# Side-chain replacements in a minibinder against acetolactate synthase 2 small subunit

The target is the small subunit of acetolactate synthase 2 from Pseudomonadota, possibly a single domain of it.

Target sequence: MENYQLIIKAYDRSGALERILRVIRHRGGYIQSMNMHAEQNKELLVKFDLINSKAKSQITTQLLKLADIIAID

Starting binder sequence: EFIIIDLSDKEIIAKMEMSSDNGKKIIAYLFKEDGEYYLYIIYKKDDEIIDSILTKFKDLKSDDSKISKKFRDNEYDYFESIISQFKKYIN

Backbone model:
């Protein structure tokens, strides 16, 4: 179990945040904090602080399958 | 009139904050006090608090339209996702 940050840039499409949250929940992520900013250019910037979670690489691999994702750091 | 509480002495379990370029911001806290879990939601416009909700998490009903409406006013309906995420943290 690991503690880490995910910084995600995504397209701001209907349901995008819900899809991201669902992947994290179902893949063993525990969100201590989330900070999301929706930009006028139809992009989301989302930072997650995850604690006691599955490895960052495992959750990142599943998130990258979403068409909404532009980048994950 | 809305509820403002001092969170500095609370055990914060999780925090979710959503904002947009139009000046809207929603901050949701799940915190524990005296063996109870609480949901505290702050709704802001242009850095000014315009509403807040404080409830025991166990008293939350699945169809609580007042809480759900607050999330919809931020152009996103994240109520069910946030509640489902917080529910994971309380037993």
């Amino acid at each position: 179990m690991e503690n880490y940050q995910l910084i995600i840039k995504a397209y701001d499409r209907s349901g995008a945040l819900e899809r991201i949250l669902r992947v994290i929940r179902h893949r063993g992520g525990y969100i201590q904090s989330m900070n999301m900013h929706a930009e006028q250019n139809k992009e989301l910037l989302v930072k997650f602080d995850l604690i006691n979670s599955k490895a960052k690489s495992q959750i990142t691999t599943q998130l990258l399958k979403l068409a909404d994702i532009i980048a994950i750091d | 009139e809305f509820i403002i509480i001092d969170l500095s002495d609370k055990e914060i379990i999780a925090k979710m904050e959503m904002s947009s370029d139009n000046g809207k911001k929603i901050i949701a806290y799940l915190f524990k006090e005296d063996g109870e879990y609480y949901l505290y939601i702050i709704y802001k416009k242009d850095d000014e608090i315009i509403d807040s909700i404080l409830t025991k998490f166990k008293d939350l009903k699945s169809d609580d339209s007042k809480i759900s409406k607050k999330f919809r006013d931020n152009e996103y309906d994240y109520f069910e996702s946030i509640i489902s995420q917080f529910k994971k943290y309380i037993n």

All structures and outcomes here are computed, with binding judged by how a model scores the interface and never measured.

## Leucine in place of Glu17, tryptophan in place of Tyr78

These two binder replacements are predicted to weaken binding greatly relative to the starting design. Glu17, in the binder's first strand, pairs through its backbone with target Met34 and Met36, while Tyr78, in its second helix, rests against Met36. The variant cannot be placed reliably, so neither replacement can be singled out.

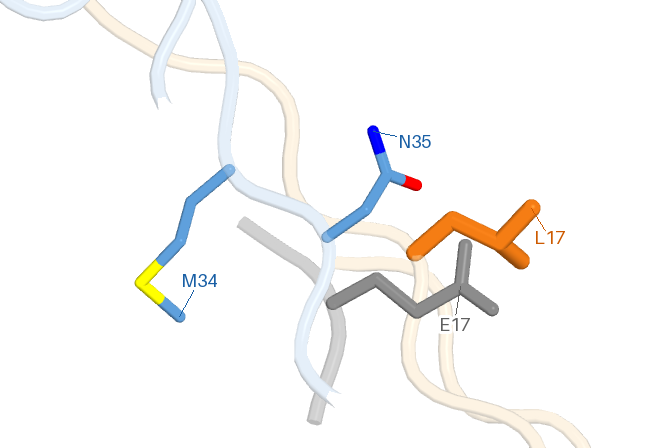
Leucine in place of Glu17 near target Met34 and Asn35, with the old side chain gray, the new one orange and target residues blue. Dashes in these pictures mark polar contacts in a single prediction; a bond that most other predictions lack is treated as absent in the text.

## Asparagine in place of Ala14, arginine in place of Tyr89

The pair is predicted to be neutral, and the starting design is kept. Asn14, in the first strand, adds hydrogen bonds to the backbone of target Ile31 and Gln32. Helical Arg89 preserves the tyrosine's bond to Ile31 and adds one to target Tyr30. Binder Lys15 loses its pairing with Gln32, perhaps offsetting these gains.

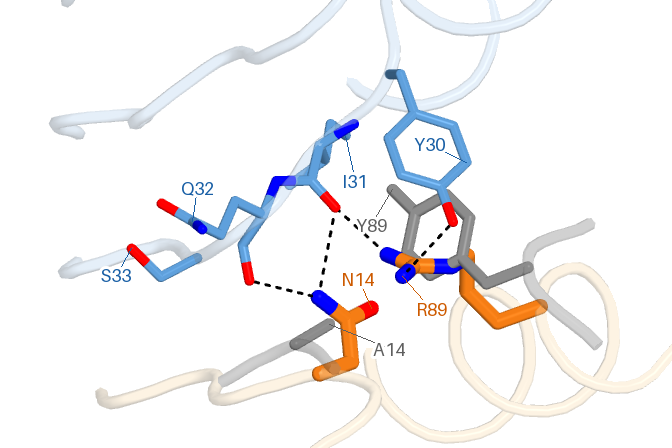
Arginine in place of Tyr89 and asparagine in place of Ala14, beside target Tyr30 to Ser33.

## Methionine in place of Ser20, glutamine in place of Asp77

Predicted affinity increases, and this becomes the working design. Met20, like the serine, only grazes the target strand. In the helix, Asp77 has no lasting contact, whereas the longer, uncharged glutamine reaches the backbone of target Gly15. Binder Tyr78 and Ser81 also gain hydrogen bonds to target Asp12 and Glu18, respectively. Better anchoring of the helix may explain the gain, although neither replacement is tested alone.

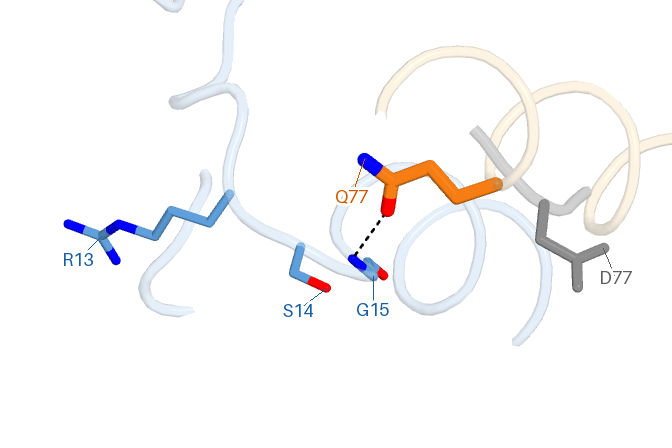
Glutamine in place of Asp77, beside target Arg13, Ser14 and Gly15.

## Threonine in place of Gln77, aspartate in place of Tyr89

This design is inferior to the working design by the score. Both new helix residues are shorter, and the hydrogen bonds from position 77 to target Gly15 and from position 89 to target Ile31 disappear. Insufficient reach is a plausible cause.

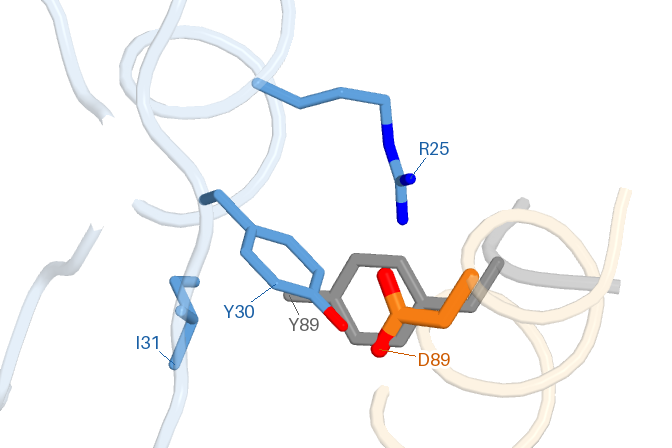
Aspartate in place of Tyr89, near target Arg25, Tyr30 and Ile31.

## Asparagine in place of Ala14, histidine in place of Lys15

Computed binding goes down sharply. Asn14 bonds to the backbone of target Ile31, but His15 lies against target Ser33 and lacks the lysine's backbone pairing with Gln32 and Met34. Since Asn14 appears in an earlier neutral design, the histidine is the likelier cause.

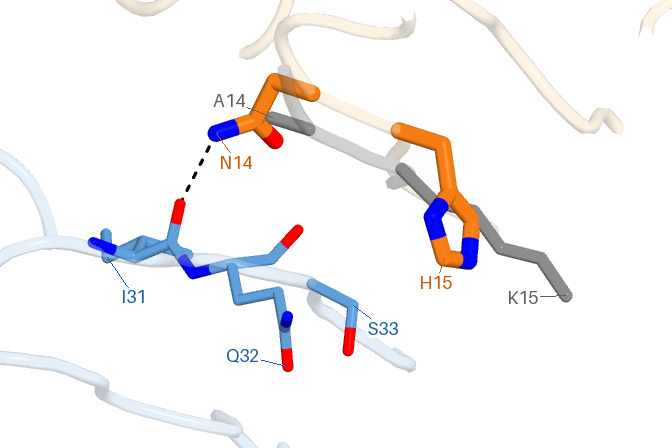
Histidine in place of Lys15 and asparagine in place of Ala14, facing target Ile31 to Ser33.

## Glycine in place of Met18, phenylalanine in place of Tyr89

The combination is predicted to be strongly deleterious. Glycine gives up nearly all of the methionine's contact with target Met36 and generally destabilizes strands. Phenylalanine sits against target Tyr30 and Ile31 but has no hydroxyl to bond with the Ile31 backbone. Binder Gln77 and Tyr78 also lose their hydrogen bonds to the target.

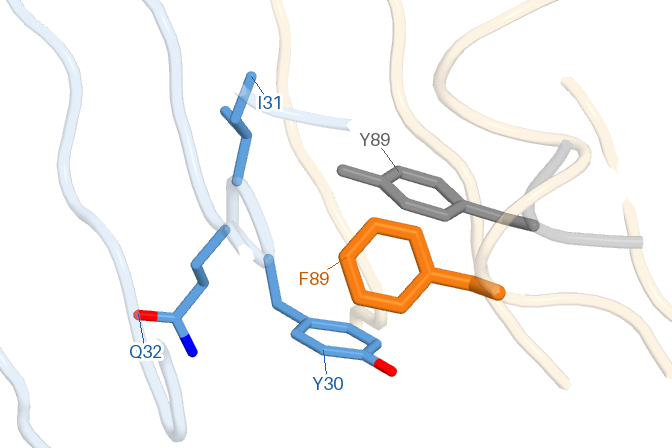
Phenylalanine in place of Tyr89, beside target Tyr30, Ile31 and Gln32.

## Asparagine in place of Asp21, histidine in place of Tyr78

Predicted affinity decreases. Tyr78 bonds to target Asp12 and nestles among Leu17, Met36, Ala38 and Leu44. Of these, the smaller histidine retains only Leu17 and bonds to target Glu18 instead, probably leaving the hydrophobic patch underfilled. In the binder loop, Asn21 bonds to target Gln40 but loses the backbone pairing with Ala38.

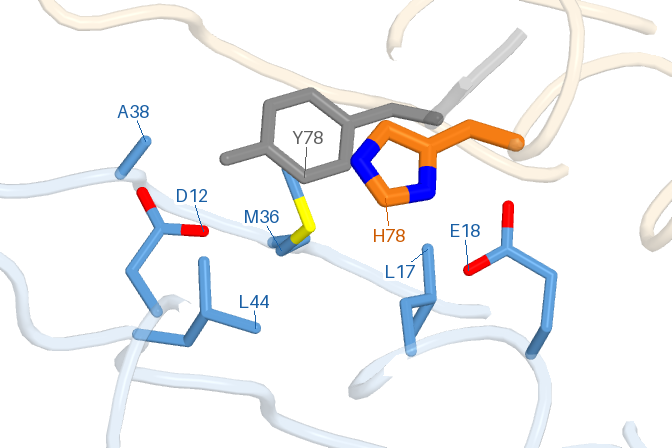
Histidine in place of Tyr78, among target Asp12, Leu17, Glu18, Met36, Ala38 and Leu44.

## Leucine in place of Ala14, arginine in place of Lys15, leucine in place of Glu17

The resulting design is far inferior by the score. Strand pairing survives, and Leu14 adds contact with target Ile31 and Gln32. Binder Met16 leaves Ile31 and Ser81 loses its bond to target Glu18, but these small changes hardly explain so large a fall.

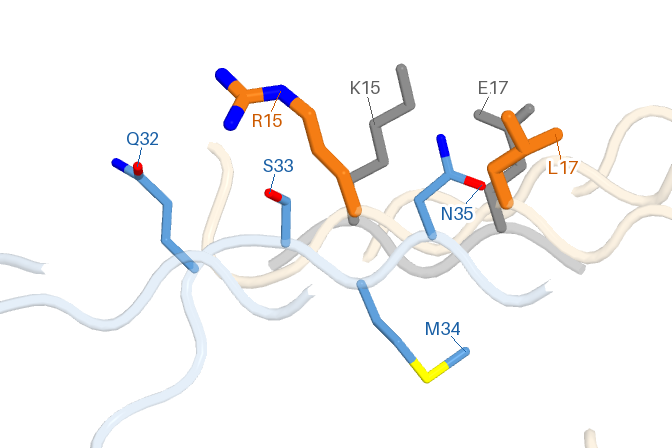
Leucine in place of Glu17 and arginine in place of Lys15, opposite target Gln32 to Asn35.

## Histidine in place of Glu17, arginine in place of Gln85

Together these are predicted to weaken binding severely, and no dependable complex emerges. Glu17 normally lies against target Asn35, while helical Gln85 hydrogen-bonds to target Arg25. An arginine there might repel Arg25, though this remains conjecture.

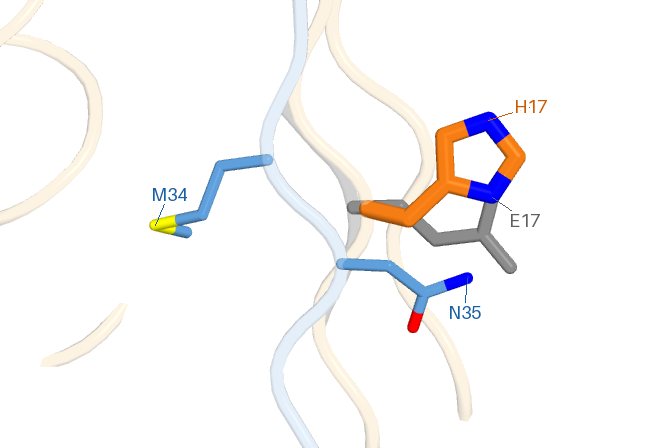
Histidine in place of Glu17, overlaid on the earlier design's pose near target Met34 and Asn35.

## Glutamine in place of Met16 and Glu17, valine in place of Ile82

Computed binding drops steeply, again without a trustworthy placement. In the working design, strand residue Met16 covers target Ile31 and Met34, and helix residue Ile82 also meets Met34. Polar or smaller substitutes may suit that hydrophobic surface poorly, but their effects cannot be separated from the loss of Glu17.

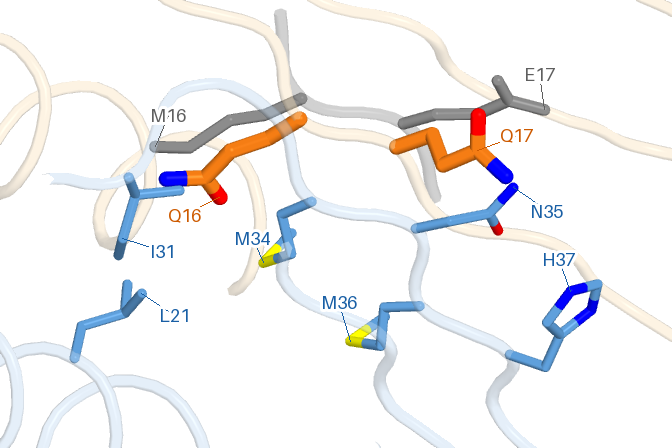
Glutamine in place of Met16 and Glu17, overlaid on the earlier pose near target Leu21, Ile31 and Met34 to His37.

## Asparagine in place of Met18, arginine in place of Ser19, alanine in place of Ser81

These replacements are predicted to be deleterious. Arg19 keeps the serine's strand pairing with target Met36 and Ala38. Asn18 still touches Met36 but brings a polar amide to a nonpolar neighbor, and Ala81 cannot hydrogen-bond to target Glu18. Either change could contribute.

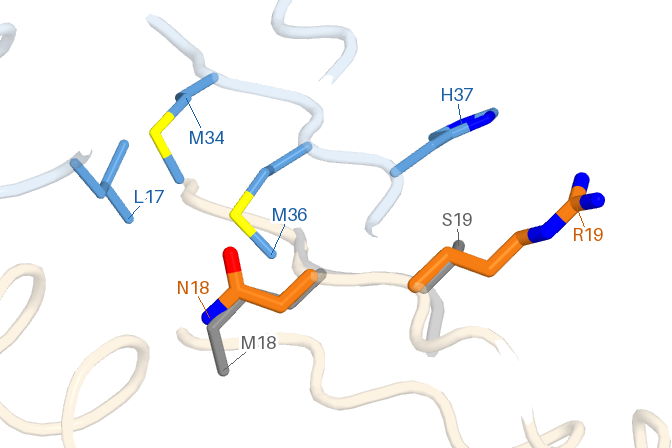
Arginine in place of Ser19 and asparagine in place of Met18, near target Leu17, Met34, Met36 and His37.

## Arginine in place of Tyr78, proline in place of Tyr89

Predicted affinity decreases markedly. Arg78 forms a salt bridge with target Asp12 but gives up Ala38 and Leu44, suggesting that charge pairing may not substitute for the ring. Pro89 loses contact with the target and may distort the helix end, where binder Gln85 no longer bonds to target Arg25.

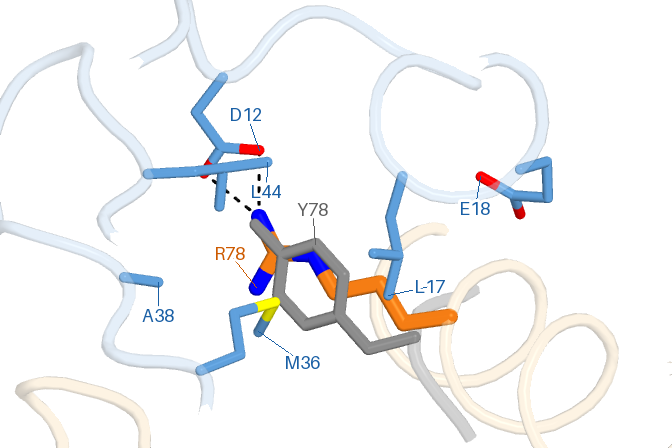
Arginine in place of Tyr78, among target Asp12, Leu17, Glu18, Met36, Ala38 and Leu44.

## Isoleucine in place of Met18, glutamate in place of Lys88

This design is superior by the score and becomes the working design. Isoleucine, a branched residue well suited to strands, contacts target Met34 as well as Met36. In the helix, Glu88 lies against target Arg25 as the lysine does, now with a complementary charge, although no salt bridge is seen. Either replacement or both may help.

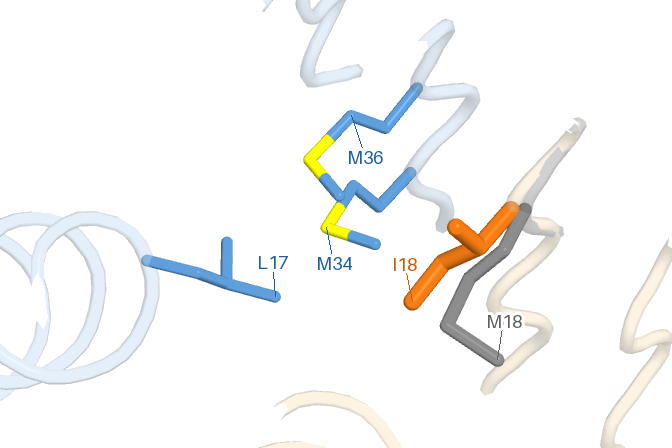
Isoleucine in place of Met18, near target Leu17, Met34 and Met36.

## Leucine in place of Ile13 and Glu75

Computed binding goes down substantially. Strand residue Ile13 only brushes target Tyr30 and Gln32, helix residue Glu75 has no persistent contact, and neither leucine engages the target. The binder nevertheless shifts, and its Lys15 loses pairing with target Gln32 and Met34, which suggests an indirect effect.

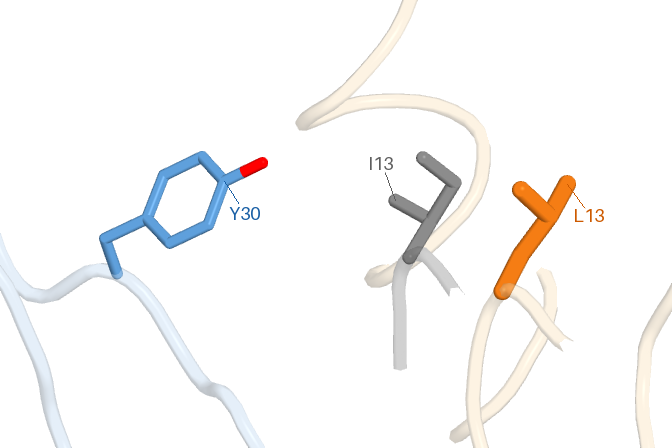
Leucine in place of Ile13, near target Tyr30.

## Tryptophan in place of Glu17 and Ile18, tyrosine in place of Gln77

The three aromatics are predicted to weaken binding greatly. Trp17 maintains strand pairing and touches target Asn35, but Trp18 loses target Met34, and Tyr77 lacks the glutamine's bond to the target loop. Binder Asp21 also unpairs from target Ala38, so the rings may be too bulky to fit well.

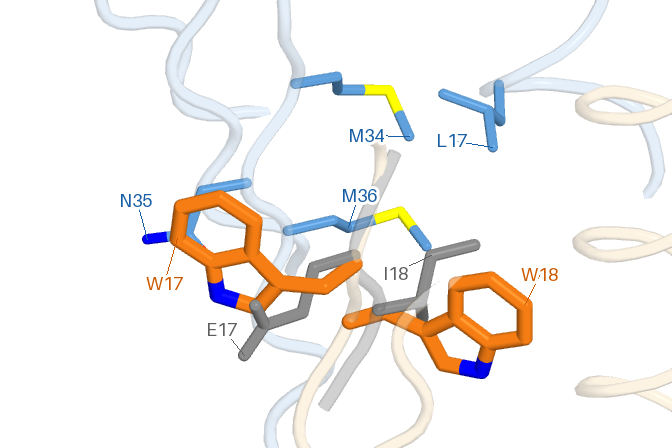
Tryptophan in place of Glu17 and Ile18, near target Leu17 and Met34 to Met36.

## Threonine in place of Ala14, leucine in place of Tyr89

Predicted affinity is essentially unchanged, and the working design stands. Thr14 hydrogen-bonds to the backbone of target Ile31 and Gln32, which alanine scarcely reaches, while Leu89 gives up the tyrosine's contacts with Tyr30 and Ile31. The effects may cancel, or both may be small.

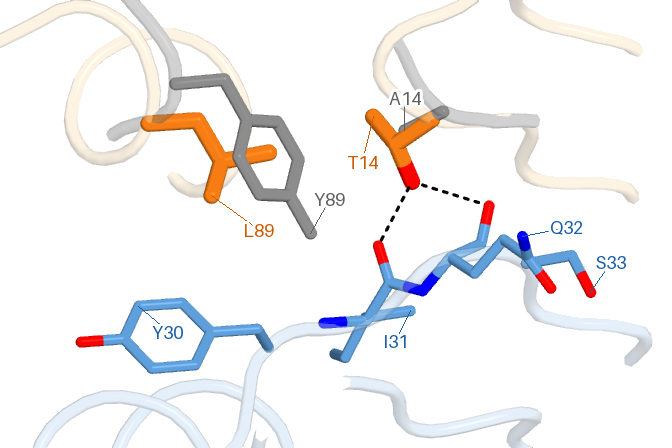
Threonine in place of Ala14 and leucine in place of Tyr89, beside target Tyr30 to Ser33.

## Threonine in place of Ala14, proline in place of Asp21, glycine in place of Asp73

This set is predicted to strengthen binding and is carried forward as the working design. Thr14 again bonds to target Ile31 and Gln32, now with Tyr89 retained. Pro21 trades the aspartate's hydrogen bonds for close contact with target Ala38, Glu39 and Gln40, possibly stiffening the binder loop and removing repulsion from Glu39. Loop position 73 has no steady contact before or after, and the credit cannot be divided.

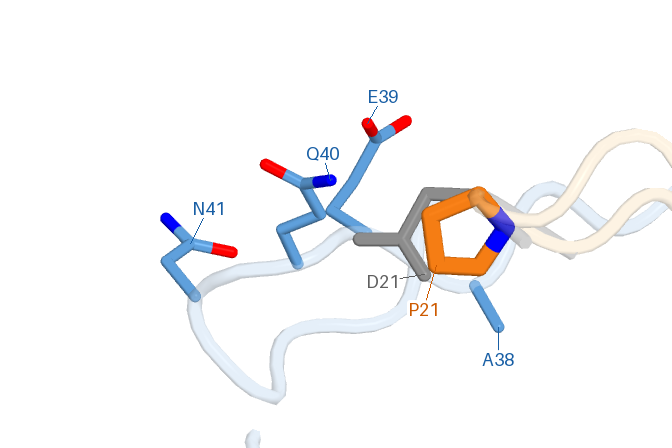
Proline in place of Asp21, beside target Ala38 to Asn41.

## Alanine in place of Ile53, lysine in place of Glu80, leucine in place of Tyr89

The replacements are predicted to be neutral and are not retained. Positions 53, in the fourth strand, and 80, in the second helix, make no sustained target contact. Leu89 again forfeits the bond to target Ile31, suggesting that this bond is dispensable here.

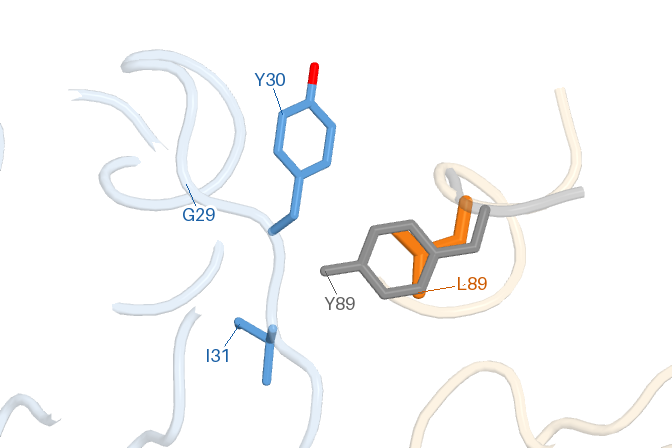
Leucine in place of Tyr89, near target Gly29, Tyr30 and Ile31.

## The final design and what the target favors

The best design carries Thr14, Ile18, Met20, Pro21, Gly73, Gln77 and Glu88. It is far superior to the start by the score, and its interface is predicted with confidence.

Final binder sequence: EFIIIDLSDKEIITKMEISMPNGKKIIAYLFKEDGEYYLYIIYKKDDEIIDSILTKFKDLKSDDSKISKKFRGNEYQYFESIISQFKEYIN

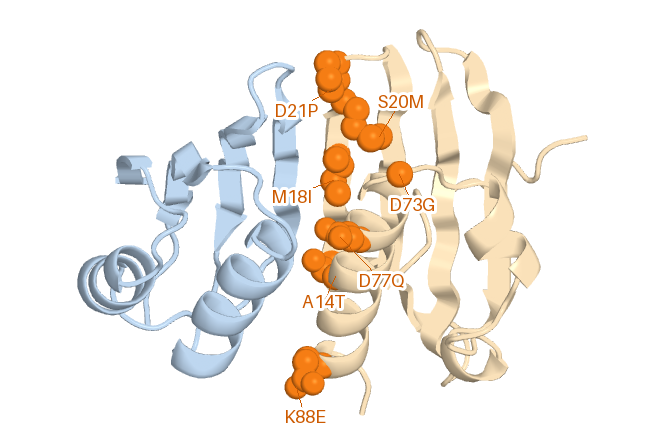
The final complex, with the target pale blue, the binder pale orange and side chains that differ from the start as orange spheres.

The predictions favor a binder strand whose Lys15, Glu17 and Ser19 pair with the target backbone from Gln32 to Ala38. Between them, medium-sized hydrophobic residues, Met16 and Ile18, cover target Ile31, Met34 and Met36. A hydrogen-bonding threonine at 14 and a proline at 21 suit the two ends.

Along the binder helix, they favor glutamine at 77 to reach the target loop at Ser14 and Gly15, and tyrosine at 78 to bond with Asp12 while covering Met36 and Ala38. Small, polar Ser81 lies against target Leu17 and Glu18, and Gln85 and Glu88 suit target Arg25. Position 89 is more permissive, with arginine and leucine appearing in neutral designs.

The predictions argue against replacing Glu17, Lys15 or Tyr78, against glycine, asparagine or tryptophan at 18, and against disturbing Ile13 and Glu75 together. Because every design combines replacements, these cautions about single positions remain inferences.